# Design review: a minibinder against Nocardia PTS glucose transporter subunit IIA

Target, PTS glucose transporter subunit IIA from Nocardia: MTIRITAPLDGRAVPLSEVPDPVFSAEMVGSGVAVEPLDTYAATTVVAPVSGTIVKLHPHAAVIVTGNGTGVLLHVGIDTVGKPELFERNAVAGMYVTVGEPLITFSPNEIRRQGLSAAVPVVIMDTAPGSVRDPHLGPVTKGSVLFSF

Starting binder, 76 residues: QEEGEGEGEEEKEEKRKFLEYIYFKFLAFLVDFFEDVEEDEEDEEFEEDKRIFKRMLIRIFERFLKLYEKEMKELQ

Predicted complex (target, then binder):
Amino acid sequence: MTIRITAPLDGRAVPLSEVPDPVFSAEMVGSGVAVEPLDTYAATTVVAPVSGTIVKLHPHAAVIVTGNGTGVLLHVGIDTVGKPELFERNAVAGMYVTVGEPLITFSPNEIRRQGLSAAVPVVIMDTAPGSVRDPHLGPVTKGSVLFSF
Amino acid sequence: QEEGEGEGEEEKEEKRKFLEYIYFKFLAFLVDFFEDVEEDEEDEEFEEDKRIFKRMLIRIFERFLKLYEKEMKELQ
């Protein structure tokens, strides 16, 4: 069965290997694609890349379990767990969401001003490296197809 | 001989430190996602999805431990 993952924000889709964090770049959590956000201080709302139940919602990250039991991790920025003040949650754990529903709002350039990467990995949890199919690398817009699994 | 062993031991120590860094970074990631899941006894579908998520985390952690132990053994 193929699951289509959509871009959670506007930006540039890049391979996970370009993320400056070995947990993501070595695909230790799973395979996926990252989105590098636009060069902006404007409030940017990251939306659900897939339909499912939110099982985890941190200021900087969300986990959605799909109806067929697939876990999808959306992580906003790198090394951002210690900076919850940079994020606003727009949802709660336990919610069922569909593609495009708001999850987390942040400023990409505020993360960059802190000296951190603003990359947004989108990962299919517990999958082997290279499991992603049909990655749509390069410019993406919120809601467009990012990759399949 | 001593110079060769000294160089080899320094290189092993650097690799060991890198593996320890990766280990703690990955462990911190897993711990952050393993906790803080509120229970809702009346929403069985949500509870089932949480169980699915926790099983994925456990499998990811077990795979990582097996790899880490193998790599550390090769450095002995």

The target site centred on hydrophobic strand residues, including Val55, Val63, Val65, Leu73 and Met125, and extended over Pro22, Val23, Met28 and Val29. Its polar groups included Asp21, Lys56, His58, Asp79 and Asp126. The binder covered it with two helices joined by a loop. Every structure and binding outcome described here was computed, not measured. Each design was made from, and compared with, the best one so far, called the template.

## F26L, F46I and D49E

The combination of F26L, F46I and D49E was likely a wash for predicted binding. Leu26 kept the first helix against the target's Val23 and Met28. On the second helix, Ile46 traded target Val55 and Ala93 for Thr53, while Glu49 lost aspartate's hydrogen bond to that threonine. The starting binder remained the template.

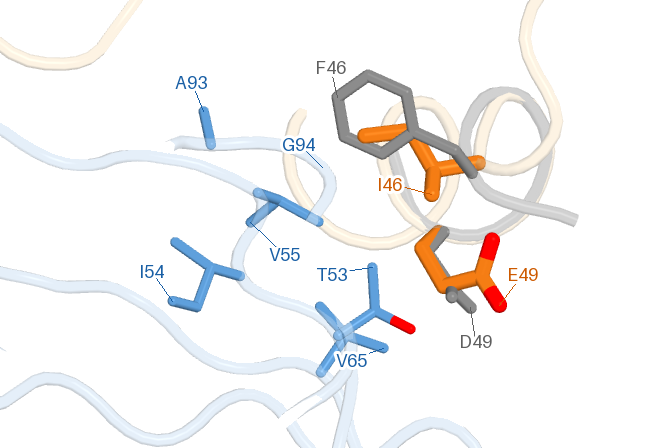
F46I and D49E, with old side chains in gray, new ones in orange, and target residues including Thr53, Val55 and Gly94 in blue. Here and below, any dashes link polar atoms that lie close in one sampled model; a bond that most other predictions lack is treated as absent in the text.

## F53W

For the F53W variant, the predicted strength of binding shrank. Phe53, on the second helix, had rested on the target's Val55, Val63 and Met125. Tryptophan kept these partners and added Lys56, so lost contacts were not the explanation. Its larger ring may have fitted less comfortably against the strands.

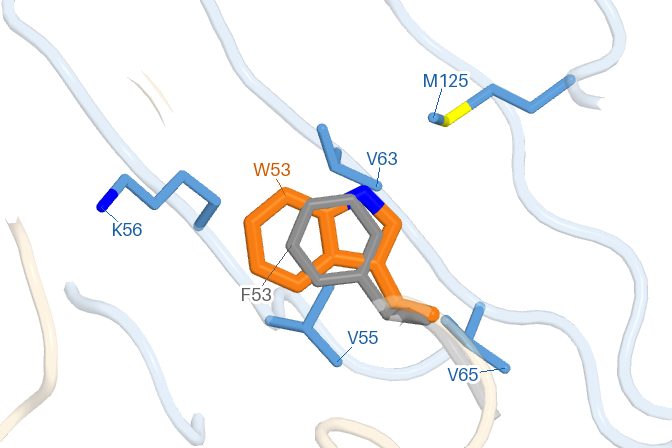
F53W beside target Val55, Lys56, Val63 and Met125.

## D36W, F46L and F53M

The effect of D36W, F46L and F53M on modelled binding was detrimental. In the loop, Trp36 gained a backbone hydrogen bond with target Lys56 and leaned on His58. Leu46 no longer reached target Ala93, and Met53 exchanged Met125 for Lys56. The binder's Asp32 and Phe33 both lost hold of target His58, suggesting that tryptophan displaced them, although no mutation was isolated.

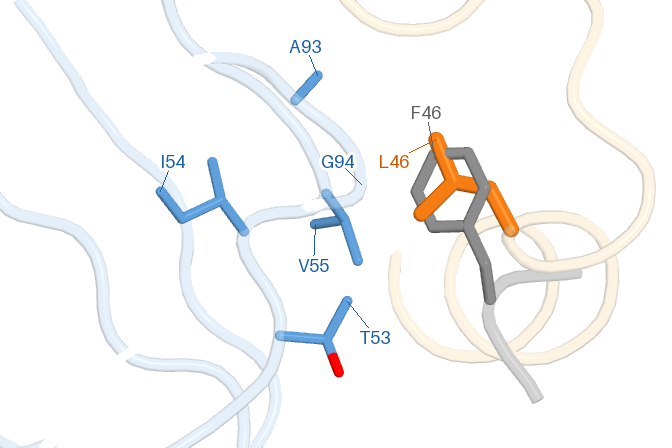
F46L near target Val55, Ala93 and Gly94.

## K25E, F26H and R59E

After K25E, F26H and R59E, the interface was predicted to be far less stable. The binder could no longer be placed reliably. Its Lys25 had formed salt bridges with target Asp21 and Asp79, its Arg59 had paired with Asp126, and its Phe26 had covered Val23 and Met28. Setting glutamates against aspartates probably caused repulsion, and histidine made a hydrophobic contact more polar, but their shares of the damage were unresolved.

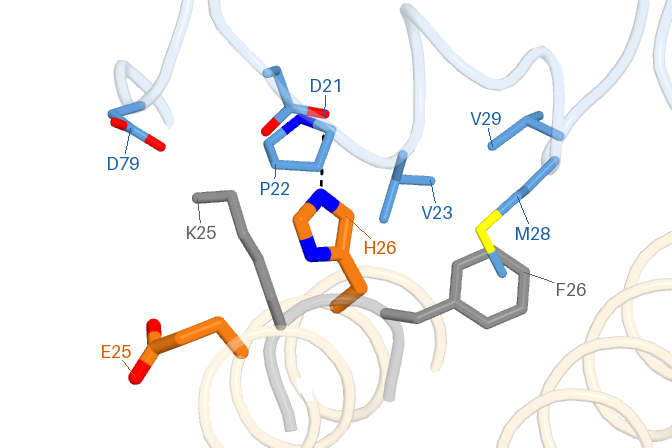
F26H and K25E with target Asp21, Val23, Met28 and Asp79.

## D32L, D49A and F53L

When D32L, D49A and F53L were introduced, predicted binding improved. Leu32, on the first helix, kept the backbone hydrogen bond to target His58 and added packing against His58 and Val81. Ala49 replaced a hydrogen bond to target Thr53 with simple packing, and Leu53 held phenylalanine's partners while adding Lys56. Removing two carboxylates from a largely nonpolar surface may have lowered the cost of shedding water, though no single mutation could be credited. This design became the template.

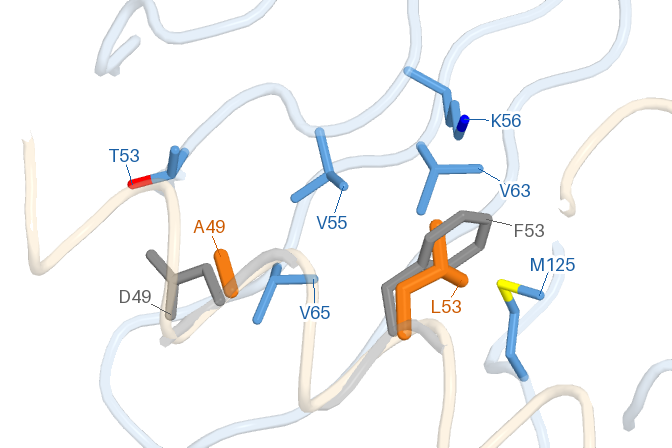
F53L and D49A against target Thr53, Val55, Val63 and Val65.

## L57R

L57R was likely a large setback for predicted binding. Leu57, on the second helix, had only grazed target Met125. Arginine found no lasting partner on the target, and the binder's Phe33 lost contact with Lys56. These small changes hardly explained the outcome; a charge among hydrophobic side chains may have disturbed the packing of the binder's own helices.

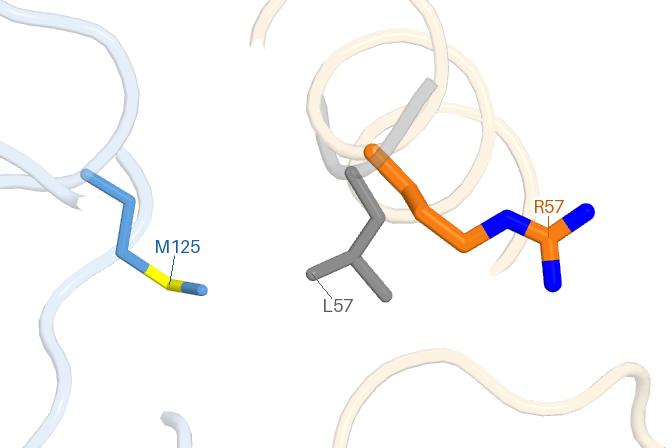
L57R near target Met125.

## F64Y

For the F64Y variant, the computed strength of binding persisted. Either ring lay against target Met28 from the second helix, and tyrosine's hydroxyl gained no hydrogen bond to the target. Elsewhere, the binder's Tyr23 and Val37 picked up contacts while its Ile60 lost target Met125. The mutation was not kept.

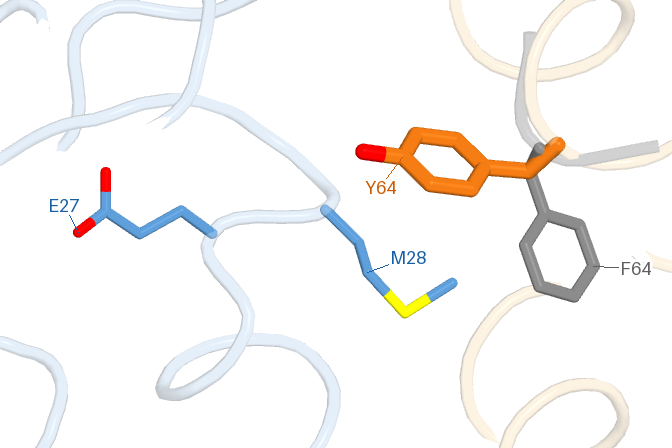
F64Y beside target Glu27 and Met28.

## F33L

The effect of F33L on predicted binding was neutral. Phe33, late in the first helix, had touched the target's Lys56, His58, Ala61, Val63 and Leu73. Leucine gave up that packing and made only a backbone hydrogen bond to Lys56, while binder Leu32 lost Val81. The contacts did not explain why this cost so little. The template kept Phe33.

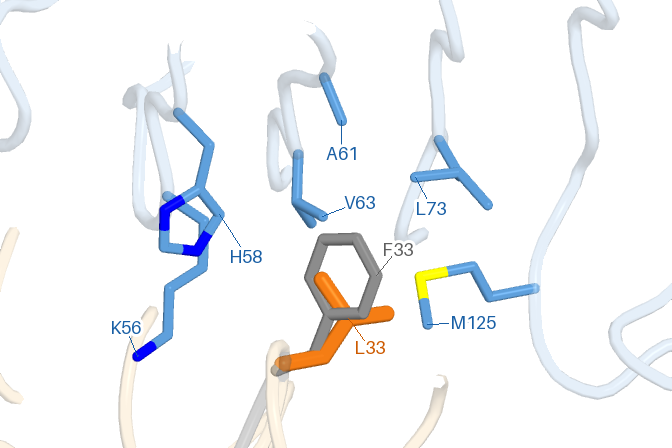
F33L among target Lys56, His58, Ala61, Val63 and Leu73.

## R59H

The modelled interface after R59H was plausibly as stable as before. On the second helix, histidine replaced arginine's salt bridge to target Asp126 with a hydrogen bond. That may have sufficed because the binder's Arg63 still paired with the same aspartate. The template was unchanged.

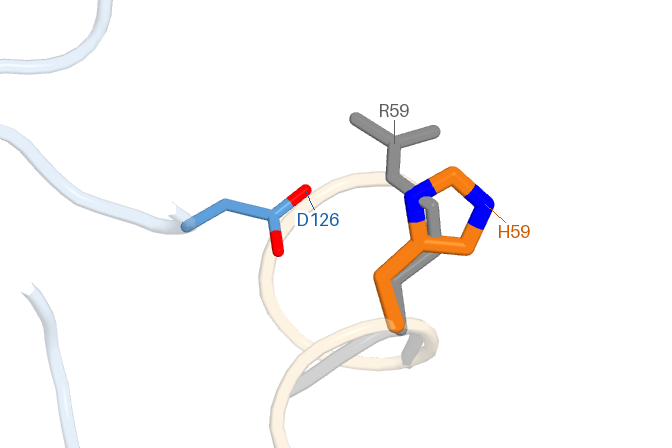
R59H facing target Asp126.

## F64Q

With F64Q in the binder, binding was predicted to improve. Glutamine preserved the packing against target Met28 and added a hydrogen bond to its backbone. A flexible amide could apparently satisfy a polar group that neither phenylalanine nor tyrosine had engaged. F64Q joined D32L, D49A and F53L in the template.

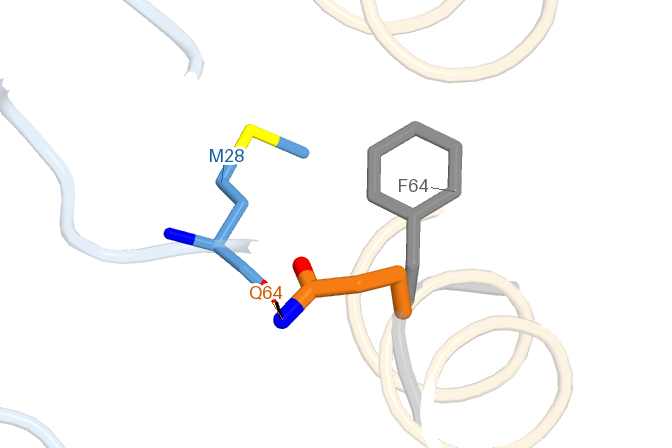
F64Q beside target Met28.

## K25E, D36Q and F46H

Together, K25E, D36Q and F46H were likely a setback for computed binding. Glu25 lost the salt bridges to target Asp21 and Asp79, along with the packing on Pro22. His46 retained target Gly94 but not Val55 or Ala93, and Gln36, like aspartate, only brushed Lys56. Charge reversal was a reasonable suspect, since both designs containing K25E suffered, but it was never tested alone.

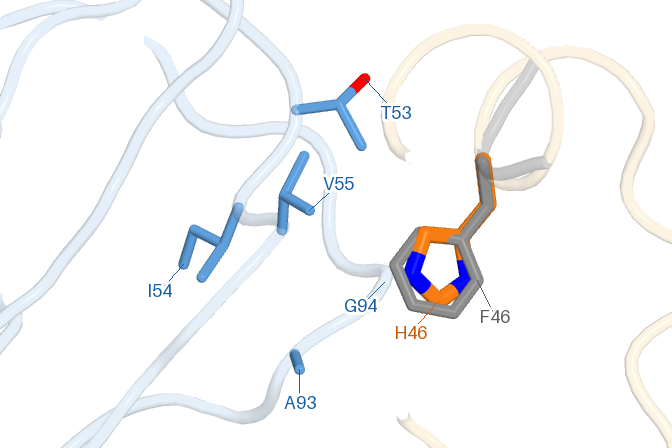
F46H near target Val55, Ala93 and Gly94.

## D36G

For the D36G variant, the expected strength of binding fell. Both aspartate and glycine made only glancing contact with target Lys56, so the contacts offered no explanation. Glycine may have loosened the loop, making it costlier to hold the helices in position.

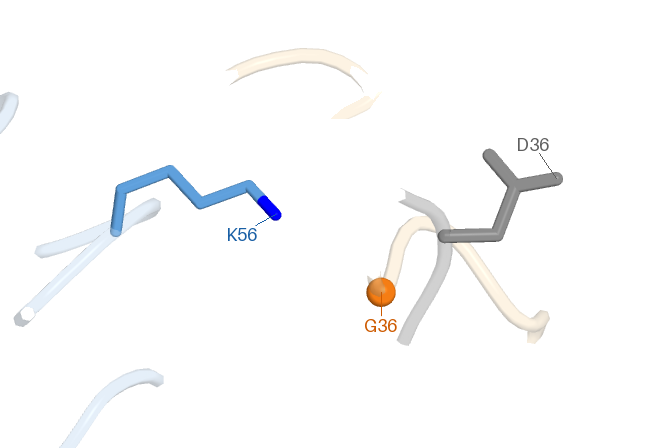
D36G near target Lys56.

## M56I

M56I had a neutral effect on modelled binding. Met56, on the second helix, had reached the target's Gly71 and Asp126, whereas the shorter, branched isoleucine settled on Met125. One patch of packing seemed to substitute for another, and the mutation was not retained.

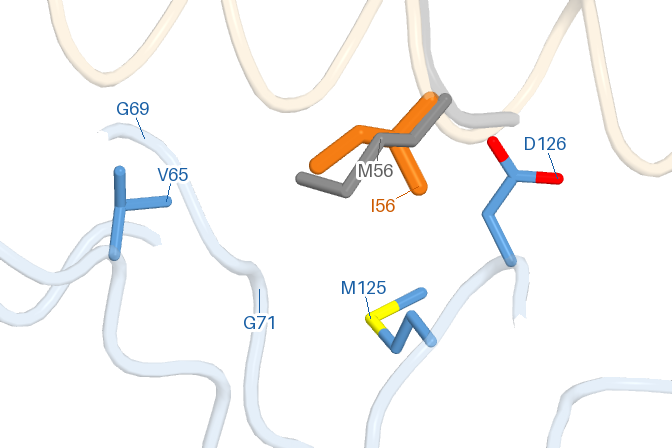
M56I with target Gly71, Met125 and Asp126.

## R63G

After R63G, the predicted interface was about as stable as before. Glycine removed a salt bridge from the second helix to target Asp126, and binder Gln64 lost its hydrogen bond to Met28. The binder's Arg59 may have been partner enough for the aspartate. The result also cautioned against crediting the F64Q gain wholly to its hydrogen bond. Arg63 stayed.

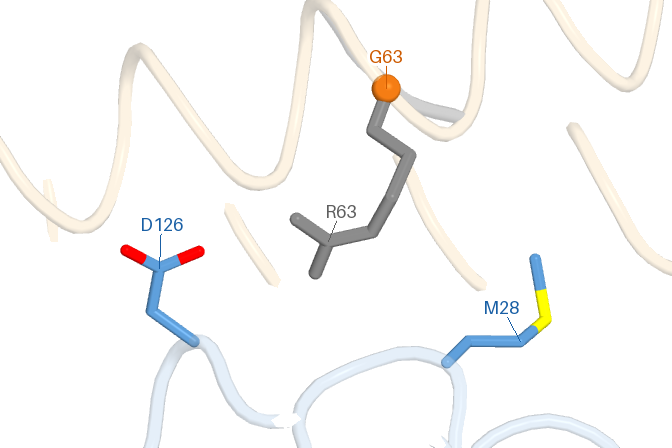
R63G with target Met28 and Asp126.

## D36V

When D36V was introduced, predicted binding stayed about the same. Valine, like aspartate, scarcely reached target Lys56. Set beside D36G, this suggested that the loop benefited more from a side chain restraining its backbone than from a negative charge. The template kept Asp36.

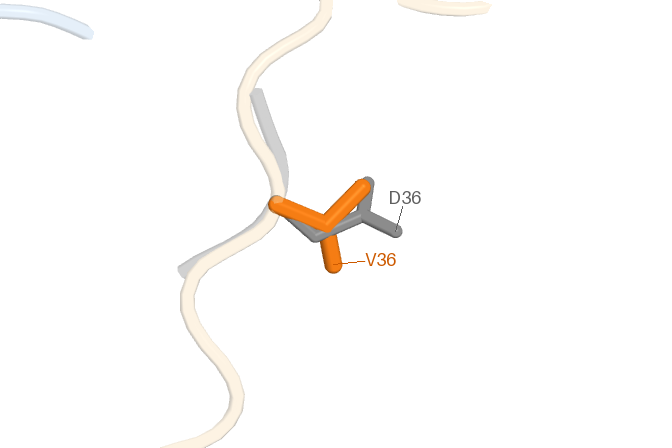
D36V, with no target residue near enough to be drawn.

## A28K, F33L and M56I

Combining A28K, F33L and M56I was likely a wash for modelled binding. Binder position 28, on the first helix, had no persistent target contact as either residue. Leu33 again exchanged broad packing for a backbone hydrogen bond to target Lys56, and Ile56 again moved to Met125. Binder Leu32 lost its hydrogen bond to His58. None of these mutations was carried forward.

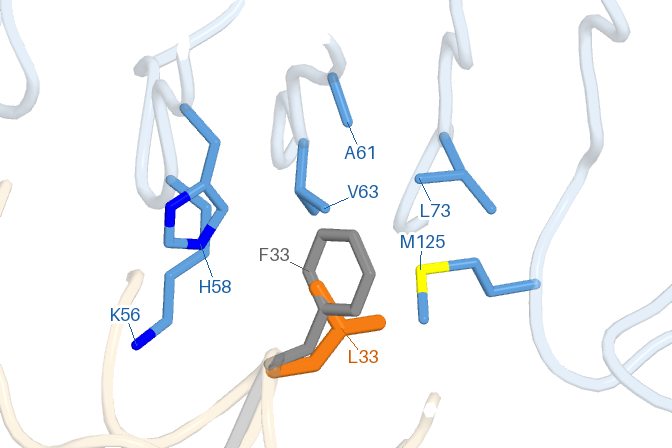
F33L beside target Lys56, His58, Val63 and Leu73.

## F29M, M56V and R59Q

For the variant with F29M, M56V and R59Q, predicted binding strength held steady. On the first helix, Met29 kept target Phe24 but swapped Val29 and Leu73 for Val23. Val56 shifted to target Met125, and Gln59 lost the salt bridge to Asp126. Alternative hydrophobic packing and the binder's remaining Arg63 may have compensated. The template stood.

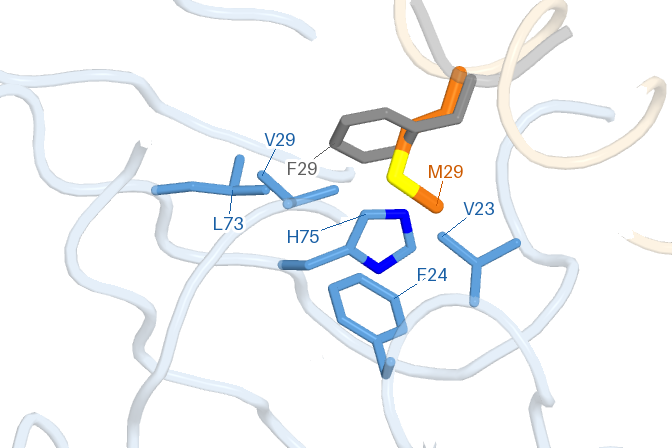
F29M among target Val23, Phe24, Val29 and Leu73.

## I52A

The effect of I52A on computed binding was neutral. Ile52, on the second helix, had lain against target Val65 and Gly69, which alanine only skimmed, while binder Met56 gained target Thr70. The larger side chain appeared dispensable, but the mutation was not adopted.

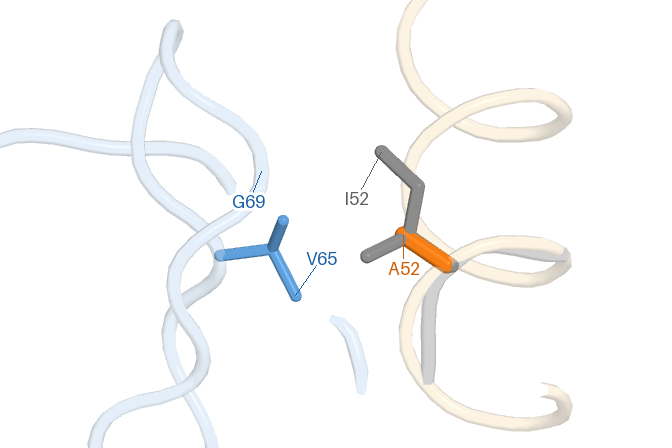
I52A near target Val65 and Gly69.

## The resulting design

The best design carried D32L, D49A, F53L and F64Q, and was predicted to bind far better than the starting binder.

Its sequence: QEEGEGEGEEEKEEKRKFLEYIYFKFLAFLVLFFEDVEEDEEDEEFEEAKRILKRMLIRIFERQLKLYEKEMKELQ

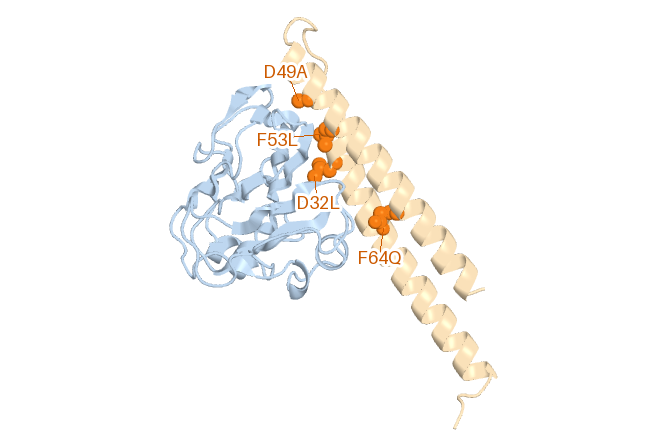
The final complex, with the target in pale blue, the binder in pale orange and the mutated side chains as orange spheres.

## What this target wants from a binder

The predictions favored a hydrophobic face with well-placed polar partners. On the binder's first helix, Ile22, Phe26, Phe29 and Phe33 supplied packing, and Lys25 met target Asp21 and Asp79. On the second, Phe46 and Ile60 covered target Val55 and Met125 respectively. The gains came from nonpolar Leu32, Ala49 and Leu53 as a group, and from glutamine in place of an aromatic ring at position 64, beside target Met28.

Smaller nonpolar side chains were tolerated at binder positions 26, 29, 33, 46, 52 and 56, some tested only in combination. Either Arg59 or Arg63 could be replaced while the other remained to face target Asp126.

The predictions disfavored tryptophan at binder position 53, glycine at 36 and especially arginine at 57. On evidence from combined mutations only, they also argued against acidic residues at 25 and 59 and histidine at 26 and 46.